The target is a protein adenylyltransferase.

Target sequence: MKTFQEIREILTENKEKIQGTYKVKKLGIFGSYVRGEQREDSDVDVLVTFEEPVSLLKLVNFENYLQDMTGTKMDVVPEKSIRPELRDIILDEVIYI

Starting binder sequence: MTRFERIVEQFGEEKARRLVRDNRRYEVAEDEEALRLYSEDARAFLREVREFLREYREYARERGLPQ

A model of the two together, with the target as the first chain:
């Protein structure tokens, strides 16, 4: 199981490639990994915004791309799809890459 | 073919079923007040997600998989 810092380093090292390949505007990590509360079966929660509206298929492609890059299961969430009641909570804890 | 079936074909059934699990929270029908809190682009994406979840239910029923 990788730590938050290990995942952050991998994504940071590949930031330009990620942004160029998938037209990502912002990329951040939130949830249990940021809080140090992850278990072995925990997904890394990733917050993303894209330059253009995204389809579900493209989002799944992107999620798999990050999973292959990090060797860690990802749950990629578009910022605009966050439930309103959770928005402030998530945005307060997210760490952007 | 459906979006669910495309995801199965490209990424495998296990990945597709995990996506269903991770997005099950969107199965609940949203009332009009909740929908007003989302942008038009977000509502379109969430409709796509709910359609994907519905497609899984049909896929699972046909194959005897857990709902």
């Amino acid at each position: 199981m990788k730590t938050f810092q290990e995942i952050r380093e991998i994504l940071t090292e590949n930031k330009e490639k990620i942004q160029g390949t998938y037209k990502v505007k912002k990329l951040g990590i939130f949830g249990s990994y940021v809080r140090g509360e992850q278990r072995e079966d925990s997904d890394v929660d990733v917050l993303v915004t894209f330059e253009e509206p995204v389809s579900l298929l493209k989002l799944v492609n992107f999620e798999n791309y990050l999973q292959d890059m990090t060797g860690t299961k990802m749950d990629v969430v578009p910022e605009k799809s966050i439930r309103p009641e959770l928005r402030d909570i998530i945005l307060d804890e997210v760490i952007y890459i | 073919m459906t979006r669910f079936e495309r995801i199965v074909e490209q990424f495998g059934e296990e990945k597709a079923r995990r996506l269903v699990r991770d997005n099950r929270r969107y199965e609940v029908a949203e009332d009009e007040e909740a929908l007003r809190l989302y942008s038009e682009d977000a509502r379109a994406f969430l409709r796509e997600v709910r359609e994907f979840l519905r497609e899984y239910r049909e896929y699972a029923r046909e194959r005897g998989l857990p709902q």

All structures and outcomes described here are computed predictions, and none has been checked by experiment.

## Round 1: Phe45Ala

Phe45Ala is predicted to weaken binding relative to the starting design, which remains the baseline. Phe45, in binder helix 4, lies against target Val54, Ser55, Leu56, Leu59, Pro78 and Ser81. The alanine variant cannot be placed reliably on the target, probably because a methyl group leaves this largely nonpolar patch unfilled.

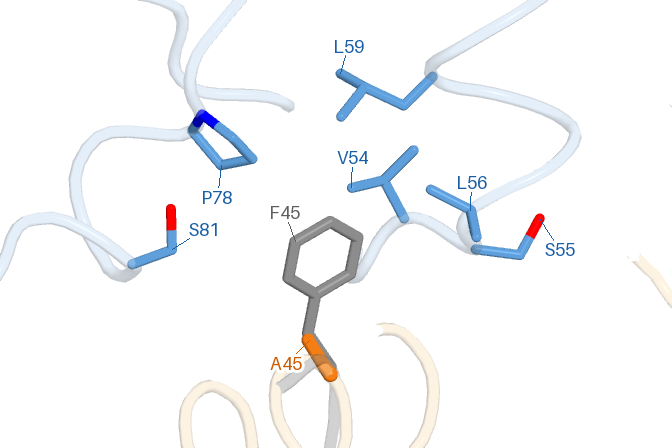
Phe45Ala overlaid on the earlier pose, with the old side chain gray, the new one orange, and target residues including Leu56, Leu59 and Pro78 blue. Dashes in these pictures mark polar contacts in a single prediction; the text goes by what most predictions agree on, which may be fewer bonds.

## Round 2: Asp22Lys

Asp22Lys is predicted to strengthen binding greatly. In binder helix 2, the aspartate sits near the like charges of target Asp43 and Asp75. Lysine instead forms salt bridges with target Asp43 and Glu63, hydrogen-bonds to the Met74 backbone and rests against Asp75. Binder Arg18 and Arg25 also gain salt bridges, to target Asp43 and Asp75 respectively. Turning repulsion into attraction likely explains the gain, and Lys22 enters the baseline.

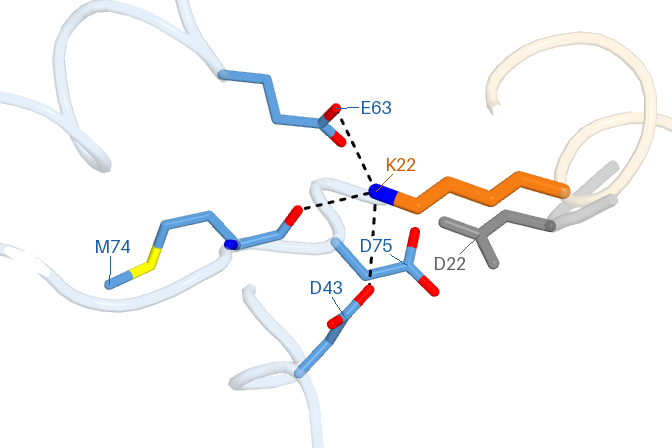
Asp22Lys with target Asp43, Glu63, Met74 and Asp75.

## Round 3: Glu48Trp

The helix 4 swap Glu48Trp is predicted to be strongly deleterious. The glutamate contacts target Ser55 and Leu56 and hydrogen-bonds to the Leu56 backbone, whereas tryptophan yields no dependable model of the complex. A bulky indole presumably cannot replace a carboxylate as a hydrogen-bond acceptor.

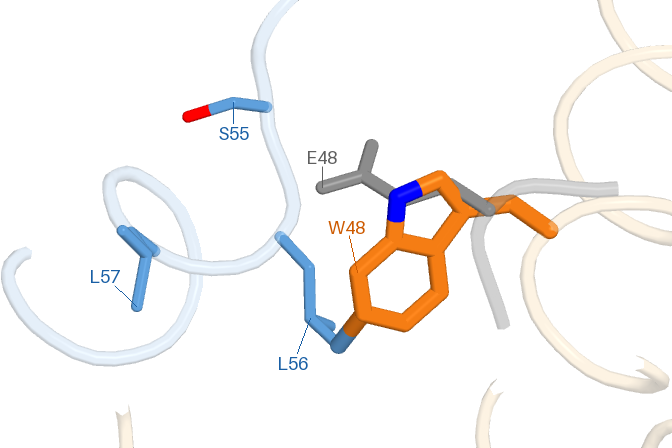
Glu48Trp beside target Ser55, Leu56 and Leu57.

## Round 4: Asp41Ala

Also in helix 4, Asp41Ala is predicted to weaken binding. Alanine still touches target Pro53 but gives up the salt bridge to target Lys80, the likely cause of the decline. A hydrogen bond between binder Gln10 and target Asn61 disappears as well.

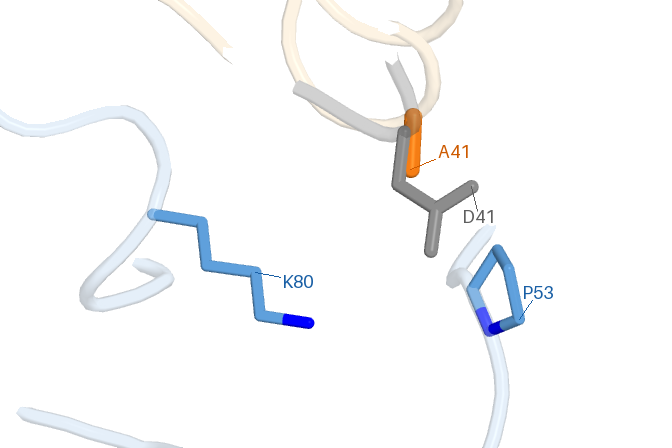
Asp41Ala with target Pro53 and Lys80.

## Round 5: Tyr38Gln

Tyr38Gln is predicted to be beneficial and is carried forward. In the binder loop before helix 4, tyrosine lies against target Ser81, Arg83 and Pro84, while glutamine only grazes Lys80. Elsewhere, binder Lys22 gains a hydrogen bond to the backbone of target Val76 and contact with Val77, and binder Arg18 meets target Lys73, although binder Leu37 leaves target Pro84. Removing the ring may let helix 2 settle more favorably; the local contacts alone do not explain the gain.

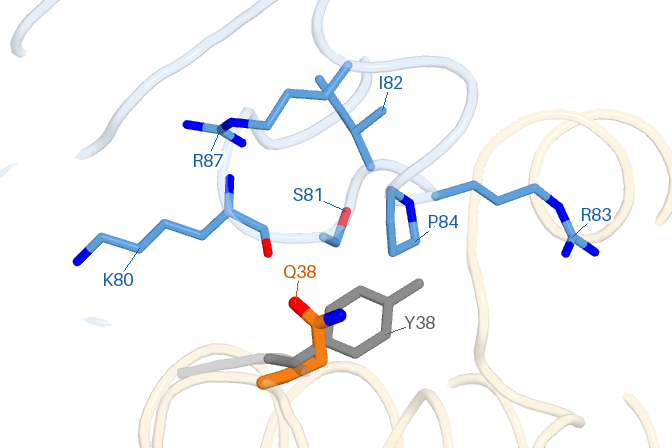
Tyr38Gln with target Lys80, Ser81, Arg83 and Pro84.

## Round 6: Phe11Leu

Phe11Leu, in helix 1, is predicted to weaken binding sharply. The phenylalanine covers Val60 and Asn64 on a target helix, and with leucine the binder's placement becomes uncertain. Both side chains are hydrophobic, so the ring's reach or flat face seems to matter.

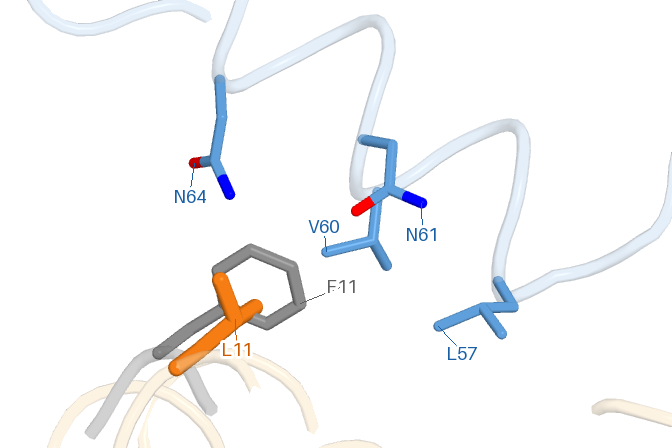
Phe11Leu facing target Leu57, Val60, Asn61 and Asn64.

## Round 7: Leu19Glu

Leu19Glu is predicted to be roughly neutral, and the baseline keeps leucine. Either side chain reaches target Val60 from helix 2, but glutamate brings a like charge near target Glu63. Binder helix 1 gains contacts with target Leu57 and Val60, while binder Lys15 and Lys22 lose hydrogen bonds to target Asn64 and Val76, respectively. These gains and losses may cancel.

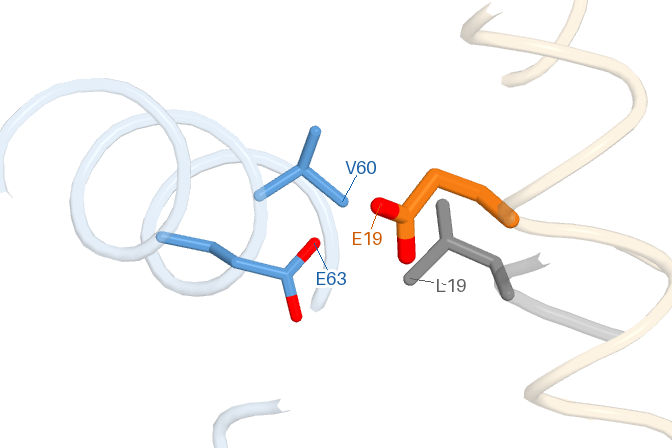
Leu19Glu near target Val60 and Glu63.

## Round 8: Arg25Tyr

In helix 2, Arg25Tyr is predicted to be deleterious. The arginine hydrogen-bonds through its backbone to target Arg83. Tyrosine retains a backbone link to that residue, contacts target Phe30, Val77 and Ile90, and hydrogen-bonds to Asp45. However, binder Tyr26 loses contact with target Phe30, and binder Lys22 with target Val77. The new ring may therefore compete for a surface its neighbors already use.

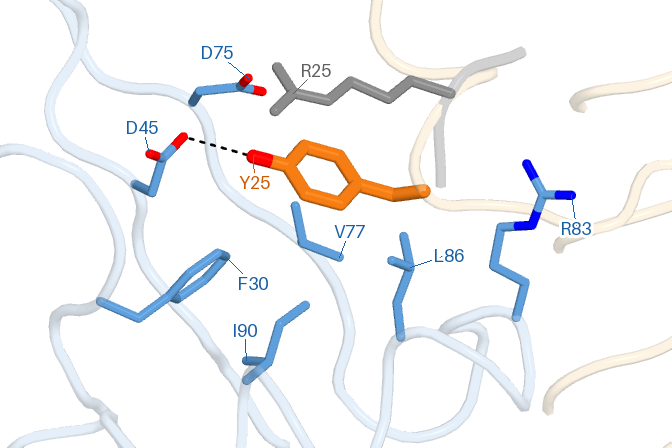
Arg25Tyr, with the old binder overlaid on the new pose, near target Phe30, Asp45, Val77, Arg83 and Ile90.

## Round 9: Lys22Trp

Lys22Trp is predicted to weaken binding severely. The lysine pairs with target Glu63, runs along Asp75, Val76 and Val77, and hydrogen-bonds to the Val76 backbone. No reliable bound arrangement emerges with tryptophan. Together with round 2, this suggests that the acidic site suits a slender cation better than an anion or a large neutral ring.

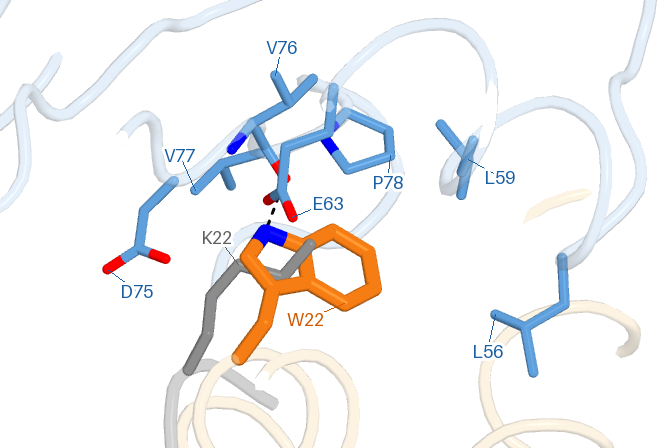
Lys22Trp with target Glu63, Asp75, Val76 and Val77.

## Round 10: Val28Gln

The swap Val28Gln is predicted to be highly deleterious. Valine, in the loop after binder helix 2, leans on target Arg83, whereas glutamine finds no lasting partner. The backbone hydrogen bond from binder Arg24 to target Arg83 is also lost, along with some packing by binder Arg18 and Lys22. The compact, branched valine may hold this segment in place.

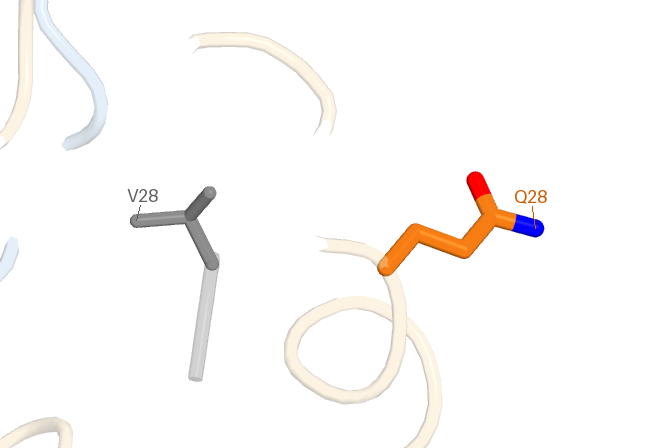
Val28Gln, with the old binder overlaid on the new pose and no target residue near enough to draw.

## Round 11: Val49Trp

Val49Trp, in helix 4, is predicted to weaken binding markedly. Valine scarcely reaches target Leu56, and tryptophan makes fuller contact. Helix 2 contacts change too: binder Lys22 and Arg25 gain salt bridges, but binder Tyr26 loses its contact with target Phe30 and its hydrogen bond to target Asp45. The extra bulk may shift the binder at the expense of distant interactions.

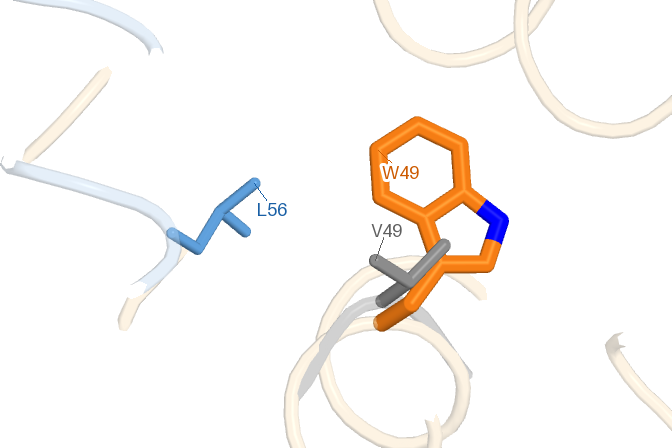
Val49Trp next to target Leu56.

## Round 12: Lys15Leu

Lys15Leu is predicted to be strongly deleterious. From helix 2, the lysine makes a salt bridge with target Glu63 and a hydrogen bond with target Asn64. A leucine side chain can form neither, which may be why this variant has no well-defined position on the target.

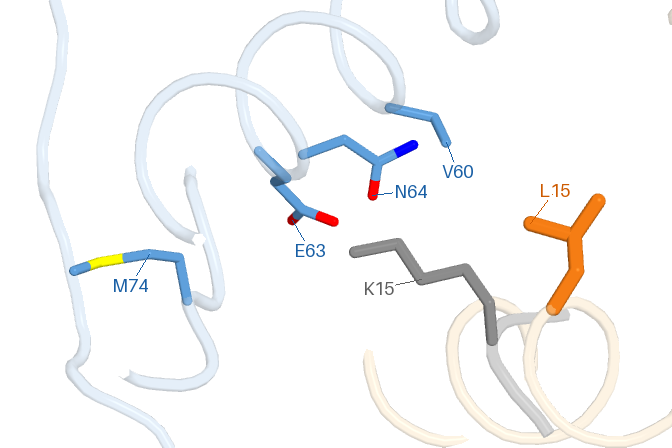
Lys15Leu with target Val60, Glu63, Asn64 and Met74.

## Round 13: Arg18Val

One turn further along helix 2, Arg18Val is predicted to weaken binding greatly. Arginine forms a salt bridge with target Asp43 and touches target Lys73 despite their like charges. Valine makes no persistent contact, and binder Lys22 turns from target Val76 and Val77 toward Asp43 and Met74. The long, charged side chain apparently contributes more than any repulsion costs.

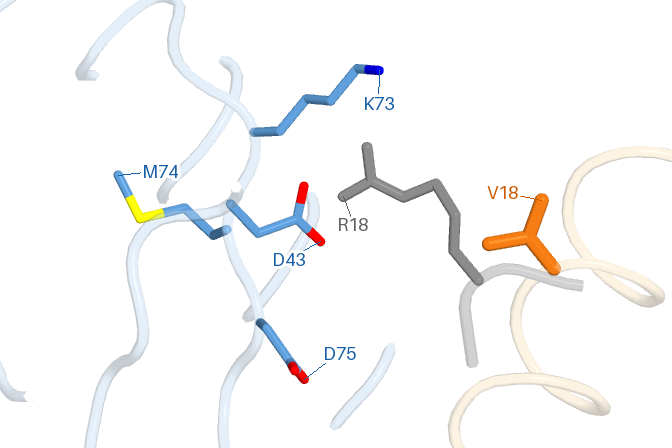
Arg18Val near target Asp43, Lys73, Met74 and Asp75.

## Round 14: Val49Leu

Val49Leu is predicted to be deleterious, though less so than tryptophan at this helix 4 position. Leucine engages target Leu56 more fully than valine, but binder Phe45 loses contact with target Val54. The penalty grows with side-chain size, suggesting that there is little spare room here.

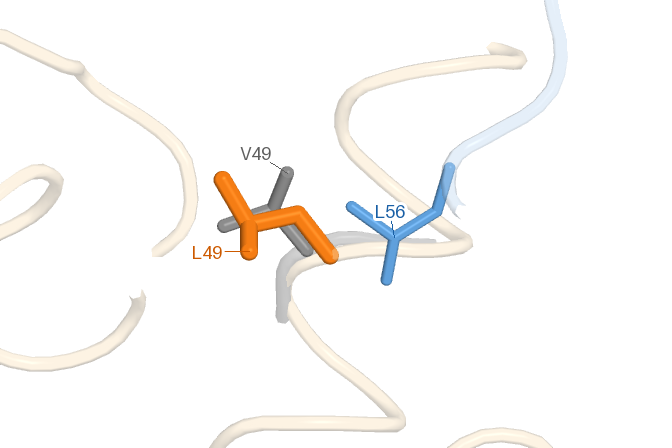
Val49Leu next to target Leu56.

## Round 15: Glu27Tyr

Glu27Tyr is predicted to strengthen binding and joins the baseline. In the loop after binder helix 2, glutamate touches and hydrogen-bonds to target Ser81. Tyrosine stays against that serine, extends over target Val77 and Pro78, and makes a backbone hydrogen bond to target Arg83. Binder Tyr26 also gains contact with target Leu86. Covering this nonpolar surface plausibly outweighs the losses, which include the hydrogen bond from binder Lys15 to target Asn64.

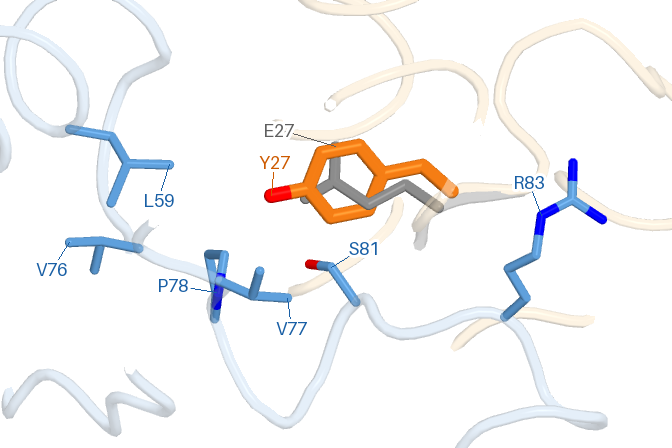
Glu27Tyr with target Val77, Pro78, Ser81 and Arg83.

## Round 16: Asp41Gly

Asp41Gly is predicted to weaken binding. The salt bridge to target Lys80 disappears, and binder Arg24, Tyr27 and Val28 lose interactions with target Arg83. Glycine may loosen helix 4, but because alanine also fares worse than aspartate, the missing charge pair is the simpler explanation.

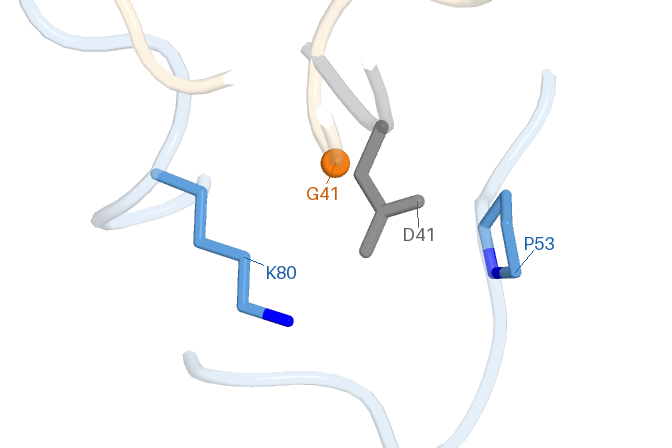
Asp41Gly with target Pro53 and Lys80.

## Round 17: Gln38Arg

The loop swap Gln38Arg is predicted to be deleterious. Glutamine only brushes target Ile82, Pro84 and Arg87, while arginine hydrogen-bonds to the backbones of target Lys80 and Ile82. These added bonds do not account for the result. Since tyrosine is also less favorable than glutamine, larger side chains may fit poorly here.

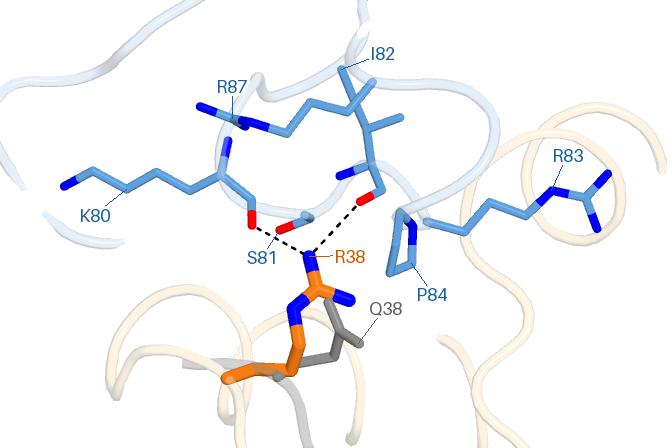
Gln38Arg near target Lys80, Ile82, Pro84 and Arg87.

## Round 18: Leu19Trp

Leu19Trp is predicted to weaken binding. Where leucine contacts target Val60, tryptophan also spreads from helix 2 onto Leu56, Leu59 and Glu63. Binder Lys15 regains its hydrogen bond to target Asn64 but loses its salt bridge to Glu63, and binder Tyr26 leaves target Ile90. Given that glutamate is tolerated in round 7, excess bulk is the likely problem.

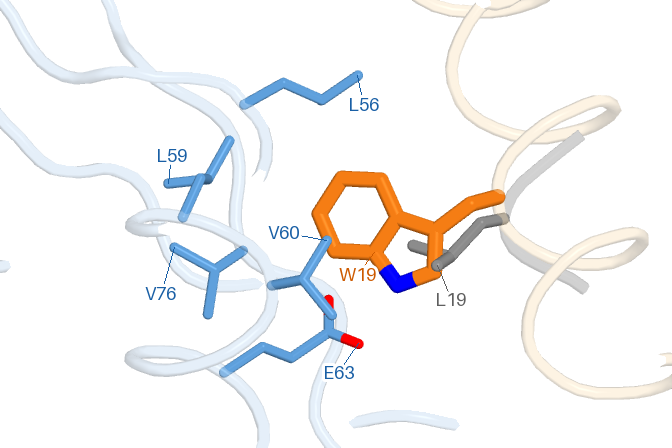
Leu19Trp facing target Leu56, Leu59, Val60 and Glu63.

## Round 19: Tyr27Gly

Tyr27Gly is predicted to be severely deleterious. Glycine gives up the packing against target Val77 and Pro78, keeping only marginal contact with Ser81 and Arg83. Binder Tyr26 separates from target Leu86, and binder Phe45 from target Val54 and Ser81. The ring probably both covers target surface and steadies the binder loop.

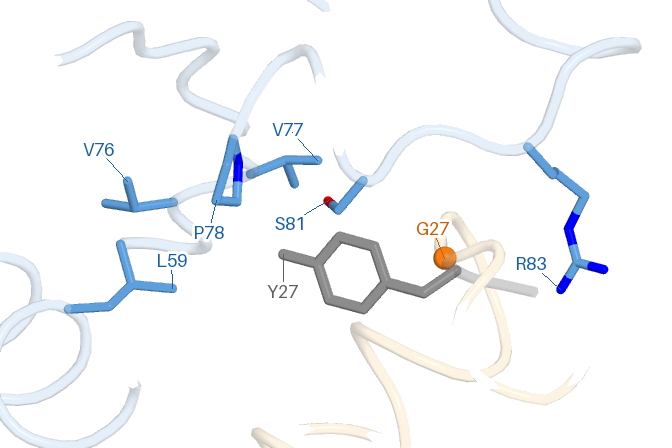
Tyr27Gly with target Val77, Pro78, Ser81 and Arg83.

## Final design and target preferences

The best design is the baseline from round 15, Asp22Lys/Glu27Tyr/Tyr38Gln, which has a confidently modelled interface and is predicted to bind much more strongly than the starting design.

Final binder sequence: MTRFERIVEQFGEEKARRLVRKNRRYYVAEDEEALRLQSEDARAFLREVREFLREYREYARERGLPQ

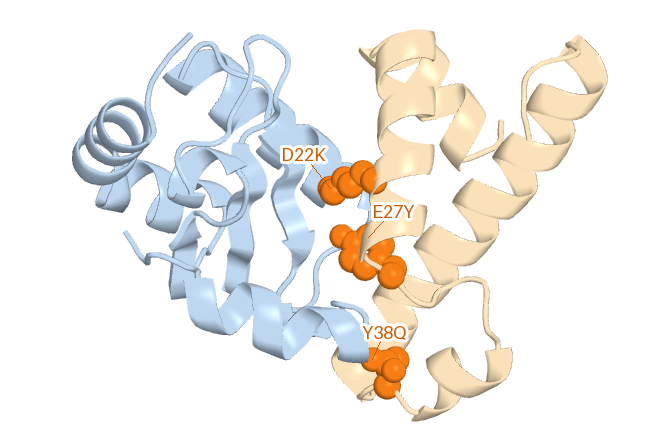
The final complex, with the target pale blue, the binder pale orange and the side chains changed by Asp22Lys/Glu27Tyr/Tyr38Gln as orange spheres.

The predictions favor long, positively charged side chains at binder positions 15, 18 and 22, facing the acidic surface around target Asp43, Glu63 and Asp75. They favor carboxylates at binder position 41, opposite target Lys80, and position 48, beside the backbone of target Leu56.

Aromatic rings appear to carry the nonpolar interface: binder Phe11 on target Val60, binder Phe45 on the patch around target Leu56 and Leu59, and binder Tyr27 on target Val77 and Pro78. Binder Tyr26 lies against target Phe30, Val77, Leu86 and Ile90, although no swap tests it directly. Target Arg83 is held by backbone hydrogen bonds from binder residues 24 to 27 and by binder Val28, where the compact nonpolar side chain is preferred to glutamine.

The predictions disfavor an acid at binder position 22, hydrophobic replacements for the charged anchors, and trimming the rings at 11, 27 or 45. They also favor modest size at binder positions 19, 38 and 49, and arginine over tyrosine at 25. At these sites, bulkier residues make more contact with the target yet are predicted to weaken binding.